# An antibody Fv against a LuxR-type helix-turn-helix domain

The site on this HTH LuxR-type domain-containing protein from Hyphomicrobiales poses a mixed chemical problem. A short loop leads into a helix that interleaves positive charges with small polar and hydrophobic side chains, so a binder must accommodate all of them in little space. All structures and outcomes here are computational predictions, untested by experiment.

Target sequence: MDATELTALTLFANGRSADEIAQTLSLSKSMVQHHLRVATRKLGGRNRVHAVAIAVETGLIKPARGERA

Starting Fv: VH: QVQLQESGPELVKPGASVKISCKASGYSFTDQTFSWVKQSNGKSLEWIGIIFTEDGDANYNQKFKGKATLTVDQASSTAYMQLNSLTSEDSAVYYCVRGNKYDGALEYWGQGTTLTVSS VL: DIVLTQSPSSIYASLGERVTLTCKASQDVSRFVNWFQQKPGKSPKTLIYRSSILADGVPSRFSGGGSGQDYSLTISSLEFEDIGIYYCLQYDDYPFTFGGGTRLEIK

A model of the two together, with the target as the first chain:
């Protein structure tokens, strides 16, 4: 998994929308969707939610601790 | 320099399928994208879809889902588009267009493949 | 789908004139805009990507700009070889969409 894919997945796992990820990474929305699809496939996830669960379980992602408003 | 060579003109009957090839040369095939574009009688251009050479991931314009299928063959540095169930409305010039995987911009255009569907 | 509206539809201009073409998107496309030139009988040629970056081999008289929904292509001094049809494309969001084109002619 390359650095862009991992960063996009991490932001997604922390609750960011595709639009927010696109702005943060200075990518088009189409490329954010592509990176998330590729990350999901490389992790063997059935969908993005499953990919996040796999990534957390395997230690690839350390989700941010929740902040209560 | 980067060069894209599309397969030659096709004359086919309604209901047939055709597979258009786009061979890339003069540059690495890895980390590329190929978009396919339809141009009807010199009119507006329509984006059909994009395919990524690294993993064969494709995204289609909904208008062309079921009509077009995009594939790549890394060994031959060739992108393909298959068009199914052809009608006279599919008669057009079809371009392959190479880009990169980072933004999908359309960077280098093939010479075009003229498809004529006649009854 | 994001609609791109190009204006004007045709331009008739003299050699050496400054020419500006516009492309208006139906929503913010964050500068993910290509410009292409299609000369008669030829395939399109990429001029600009990311709204303002010239593609390799494109003369410096071409420039692009804009942001949000409003984009432009400028030819600083029109040359005879610039005759053709100019298209914009947004590649910010799927499906990628083209404008209807602007035809450029020499008086």
């Amino acid at each position: 998994m390359d650095a862009t894919e991992l960063t996009a997945l991490t932001l997604f796992a922390n609750g960011r929308s595709a639009d927010e990820i696109a702005q943060t990474l200075s990518l088009s929305k189409s490329m954010v969707q592509h990176h998330l699809r590729v990350a999901t496939r490389k992790l063997g996830g059935r969908n993005r939610v499953h990919a996040v669960a796999i990534a957390v379980e395997t230690g690839l992602i350390k989700p941010a601790r929740g902040e209560r408003a | 320099q980067v060069q894209l060579q599309e397969s030659g003109p096709e004359l086919v009957k309604p209901g047939a399928s055709v597979k258009i090839s786009c061979k890339a040369s003069g540059y690495s095939f890895t980390d590329q994208t190929f978009s396919w574009v339809k141009q009807s009688n010199g009119k507006s251009l329509e984006w059909i879809g994009i395919i990524f050479t690294e993993d064969g991931d494709a995204n289609y314009n909904q208008k062309f889902k079921g009509k077009a299928t995009l594939t790549v063959d890394q060994a031959s540095s060739t992108a393909y588009m298959q068009l199914n169930s052809l009608t006279s409305e599919d008669s057009a010039v079809y371009y392959c267009v190479r880009g990169n995987k980072y933004d999908g911009a359309l960077e280098y255009w093939g010479q075009g493949t003229t498809l004529t569907v006649s009854s | 789908d994001i609609v791109l509206t190009q204006s004007p539809s045709s331009i008739y201009a003299s050699l050496g004139e400054r020419v500006t073409l516009t492309c208006k998107a139906s929503q913010d496309v964050s500068r993910f805009v290509n410009w292409f030139q299609q000369k008669p009988g030829k395939s399109p040629k990429t001029l600009i990507y990311r709204s303002s970056i010239l593609a390799d081999g494109v003369p410096s008289r071409f420039s692009g700009g804009g942001s949000g929904q409003d984009y432009s292509l400028t030819i600083s001094s029109l040359e005879f070889e610039d005759i053709g049809i100019y298209y914009c494309l947004q590649y910010d969001d799927y499906p990628f969409t083209f404008g209807g084109g602007t035809r450029l002619e020499i008086k």

Binder residues are marked HC (heavy chain) or LC (light chain), and the rest are the target's. Numbering runs sequentially along each chain.

At the start, the LC meets loop residues Leu27 and Ser28 and helix residues Lys29 and Ser30. The HC lies farther along, at Met31, His34, Arg37 and Arg41. Each step is compared with the reference, the best design up to that point.

## 1. LC Arg50

Mutating LC arginine 50 to threonine is predicted to weaken binding. The arginine, in CDR-L2, only grazes Ser26, and threonine makes no lasting target contact. Reach may matter here, though so faint a contact hardly explains the loss. Arginine stays.

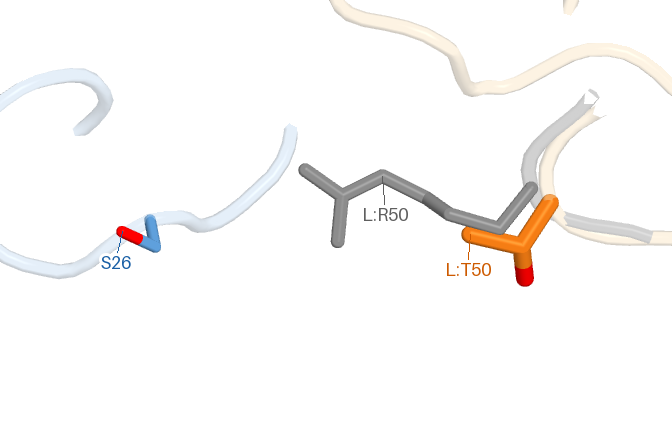
LC arginine 50 to threonine near Ser26, with the old side chain gray, the new one orange and the target blue. Each close-up shows one of several predicted models, with close polar atoms joined by dashes; only those that persist from model to model count as bonds in the text.

## 2. LC Tyr94

LC tyrosine 94 to arginine gives a predicted gain and becomes the reference. In CDR-L3, tyrosine simply rests against Ser30. Arginine keeps that packing and adds hydrogen bonds to the serine's side chain and backbone. Its long, flexible arm and polar tip seem to outweigh the loss of the hydrogen bond from LC Tyr91's backbone to Ser30.

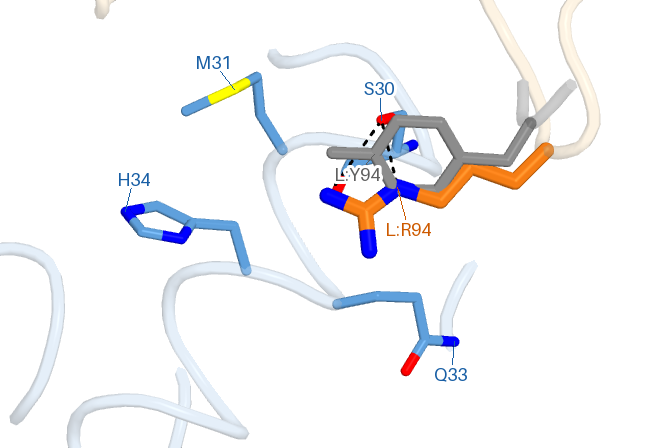
LC tyrosine 94 to arginine, with Ser30, Met31, Gln33 and His34.

## 3. LC Gln27

Changing LC glutamine 27 to aspartate leaves predicted binding about level. This CDR-L1 glutamine brushes Lys29. An acid could in principle pair with the lysine, but the shorter aspartate forms no steady contact. The reference keeps glutamine.

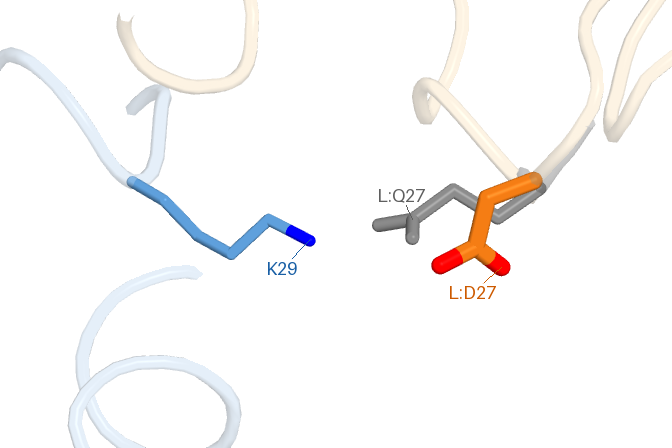
LC glutamine 27 to aspartate, with Lys29.

## 4. LC Tyr91

A predicted loss follows the mutation of LC tyrosine 91 to glutamine. Both residues only skim Ser28 and Ser30, so target contacts do not account for it. The ring may help hold CDR-L3 in shape, and it is retained.

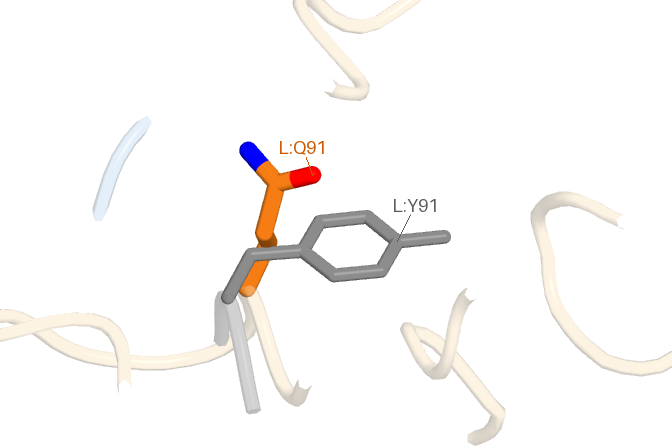
LC tyrosine 91 to glutamine, with no target residue near enough to draw.

## 5. HC Asp57

HC aspartate 57 to tyrosine is predicted to strengthen binding and is carried forward. The CDR-H2 aspartate packs against and hydrogen-bonds to His34, and forms a salt bridge with Arg37. Tyrosine gives these up to lie against Arg37, while HC Asp55 takes over the salt bridge. HC Phe52 loses its packing with Met31. The likely advantage is that Arg37 now has both an aromatic surface and a charge partner.

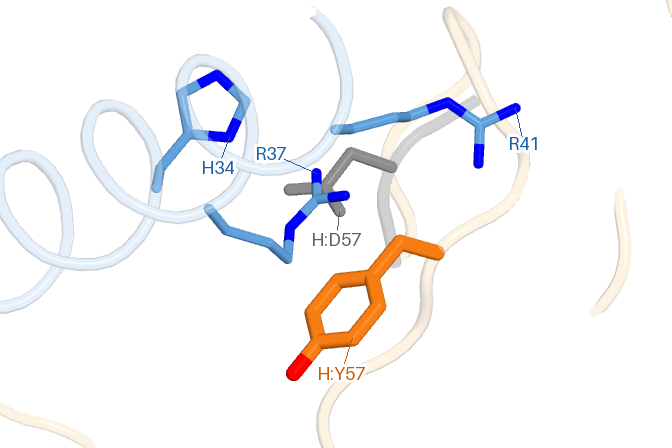
HC aspartate 57 to tyrosine, with His34, Arg37 and Arg41.

## 6. HC Phe52

With HC phenylalanine 52 to tyrosine, predicted binding is essentially unchanged. Either ring sits against His34 from CDR-H2, and the added hydroxyl finds no new target partner. Phenylalanine remains.

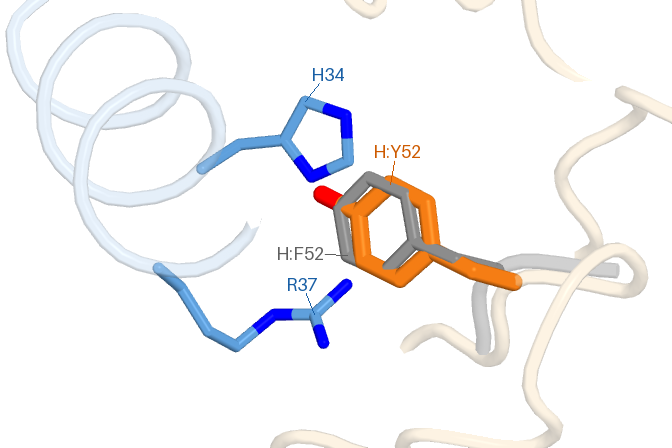
HC phenylalanine 52 to tyrosine, with His34 and Arg37.

## 7. LC Phe32

Mutating LC phenylalanine 32 to leucine brings a large predicted loss and is dropped. The CDR-L1 ring covers Leu27 and Ser28 in the target's loop. With leucine, the complex cannot be placed reliably, so its contacts are unknown. Hydrophobic character alone appears insufficient here.

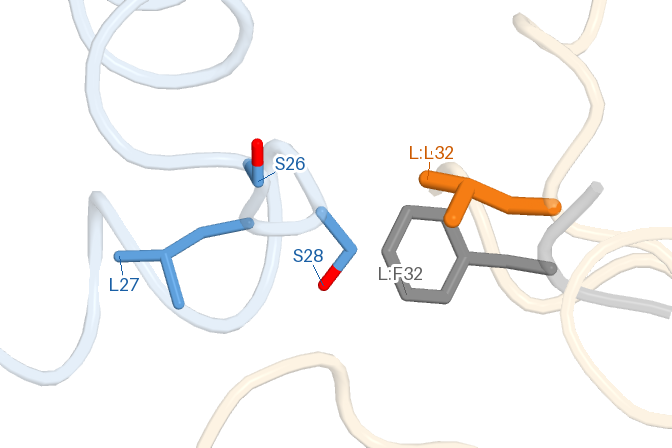
LC phenylalanine 32 to leucine, with Ser26, Leu27 and Ser28.

## 8. HC Tyr57

HC tyrosine 57 to tryptophan makes little difference to predicted binding. The larger ring lies against Arg37 as tyrosine does, suggesting that an aromatic face is what counts and extra area adds little. The reference keeps tyrosine.

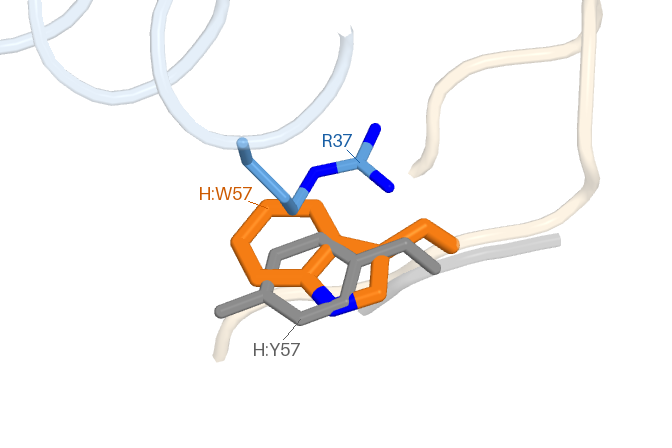
HC tyrosine 57 to tryptophan, with Arg37.

## 9. LC Phe32

LC phenylalanine 32 to serine is predicted to weaken binding sharply, so phenylalanine stays. Serine scarcely reaches Leu27 and Ser28. LC Tyr91 gains packing with Ser28 and LC Asp92 with Lys29, but HC Glu54 comes close to the like-charged Glu5. Together with the leucine result, this suggests that the loop needs a broad, flat ring over it.

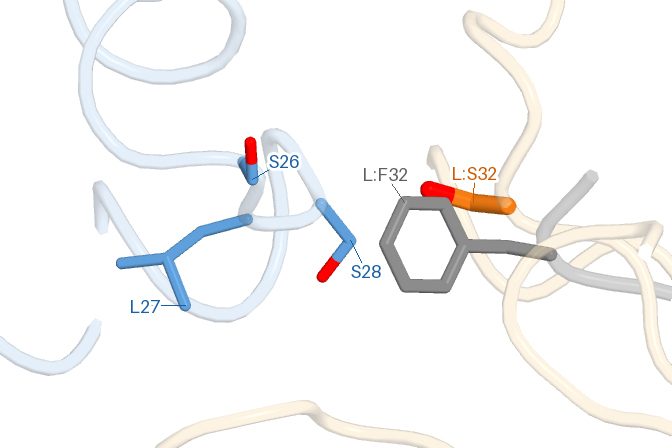
LC phenylalanine 32 to serine, with Ser26, Leu27 and Ser28.

## 10. LC Phe96

Changing LC phenylalanine 96 to arginine produces a large predicted loss and is set aside. The CDR-L3 ring presses against Ser30, whereas arginine holds no steady target contact, and LC Asp93 also loses its packing with Lys29. A flexible, charged side chain seems a poor substitute for a rigid surface, even though arginine suits nearby LC position 94.

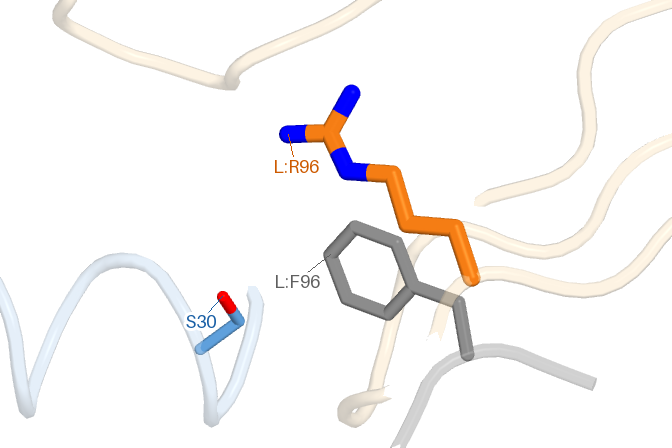
LC phenylalanine 96 to arginine, with Ser30.

## 11. LC Asp93

For LC aspartate 93 to leucine, the predicted loss is large. The CDR-L3 aspartate lies against Lys29, a plausible setting for an acid even without a salt bridge. With leucine the binder shifts position, the new side chain meets Arg46, and HC Glu54 approaches Glu5. Aspartate may help fix the binder's orientation, and it is kept.

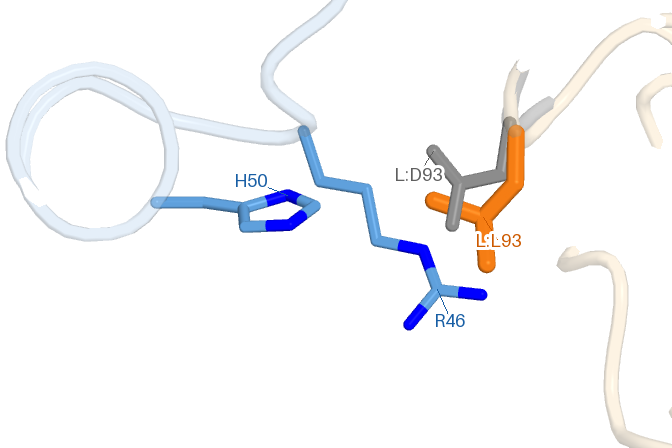
LC aspartate 93 to leucine, with Arg46 and His50 and the old binder overlaid on the new pose.

## 12. LC Arg94

LC arginine 94 to aspartate is predicted to weaken binding. Aspartate still hydrogen-bonds to Ser30 but loses the packing and the bond to its backbone. HC Phe52 regains Met31, and HC Glu54 pairs with Lys42 while also nearing Glu5. Arginine stays, and its advantage probably lies in combining the packing that tyrosine offers with the hydrogen bonding that aspartate only partly supplies.

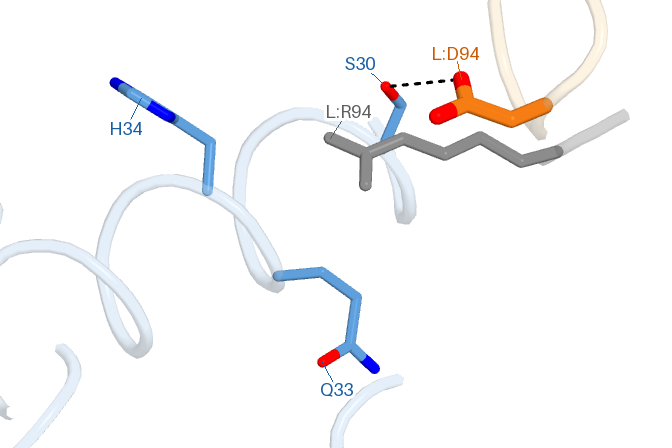
LC arginine 94 to aspartate, with Ser30, Gln33 and His34.

## 13. LC Phe96

Predicted binding falls steeply with LC phenylalanine 96 to serine. Like arginine, serine keeps no stable contact with Ser30. That both a long and a short polar residue fare so poorly points to the ring's packing as the missing ingredient. Phenylalanine is retained.

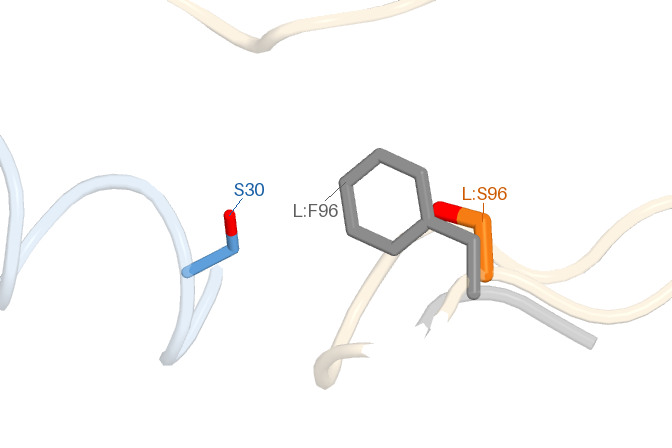
LC phenylalanine 96 to serine, with Ser30.

## 14. HC Thr33

Mutating HC threonine 33 to glutamine yields a predicted gain and sets a new reference. The CDR-H1 threonine has no consistent target contact, while the longer glutamine just reaches Met31. It may fill space at the edge of the interface, but such light contact is only a partial explanation.

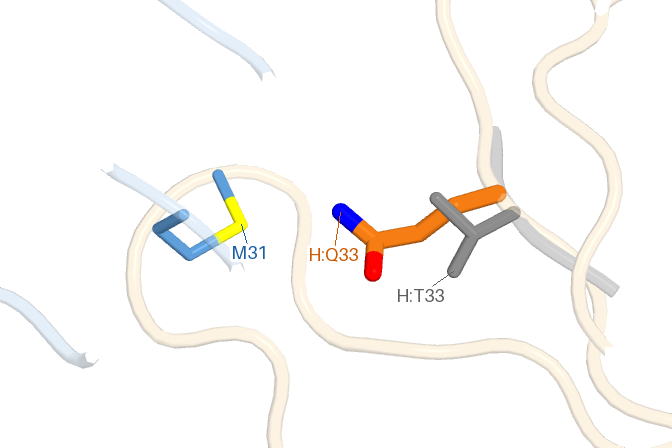
HC threonine 33 to glutamine, with Met31.

## 15. HC Tyr102

HC tyrosine 102 to methionine is about neutral for predicted binding. The CDR-H3 tyrosine lightly touches Leu27 and Met31, and methionine keeps only the faint Met31 contact. Neither seems to contribute much, and tyrosine remains.

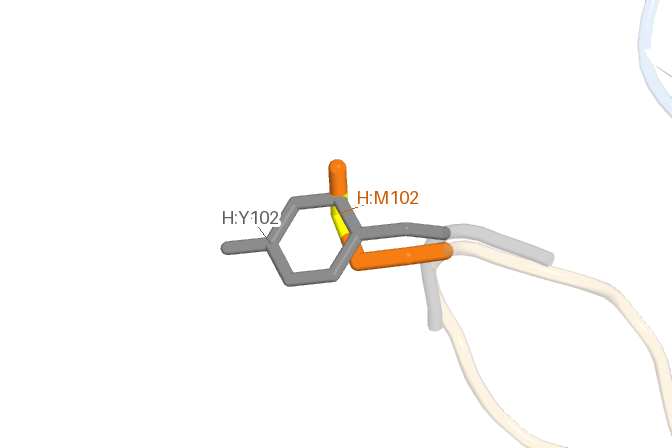
HC tyrosine 102 to methionine, with no target residue within drawing range.

## The resulting design

The best design is the reference from step 14, which combines LC tyrosine 94 to arginine, HC aspartate 57 to tyrosine and HC threonine 33 to glutamine. It shows a large predicted gain over the start, and its interface is modelled with confidence.

Final Fv: VH: QVQLQESGPELVKPGASVKISCKASGYSFTDQQFSWVKQSNGKSLEWIGIIFTEDGYANYNQKFKGKATLTVDQASSTAYMQLNSLTSEDSAVYYCVRGNKYDGALEYWGQGTTLTVSS VL: DIVLTQSPSSIYASLGERVTLTCKASQDVSRFVNWFQQKPGKSPKTLIYRSSILADGVPSRFSGGGSGQDYSLTISSLEFEDIGIYYCLQYDDRPFTFGGGTRLEIK

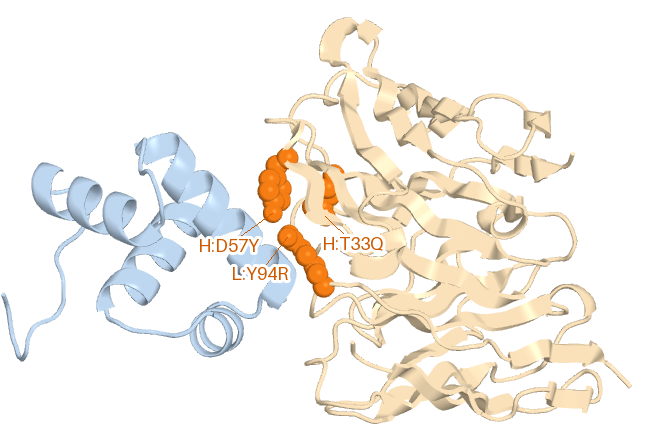
The final complex, with the target pale blue, the binder pale orange and the mutated side chains as orange spheres.

## What the target wants

Around Leu27 to Ser30, the predictions favor phenylalanine at LC 32 and LC 96, and a long hydrogen-bond donor, arginine, at LC 94. Lys29 is met by LC Asp93 and by LC Asp92, which forms a salt bridge with it and hydrogen-bonds to the backbone of Lys29 and Ser30.

Farther along the helix, they favor an aromatic ring at HC 57 against Arg37 and glutamine at HC 33 near Met31. Phenylalanine or tyrosine serves at HC 52 against His34, while HC Asp55 pairs with Arg37 and Arg41. The roles of LC Asp92 and HC Asp55 rest on modelled contacts alone, since neither is mutated.

The predictions argue most strongly against removing the rings at LC 32 and LC 96 or putting leucine at LC 93. They also disfavor aspartate at LC 94, threonine at LC 50 and glutamine at LC 91. The latter two show that a residue with little target contact is not necessarily free to change.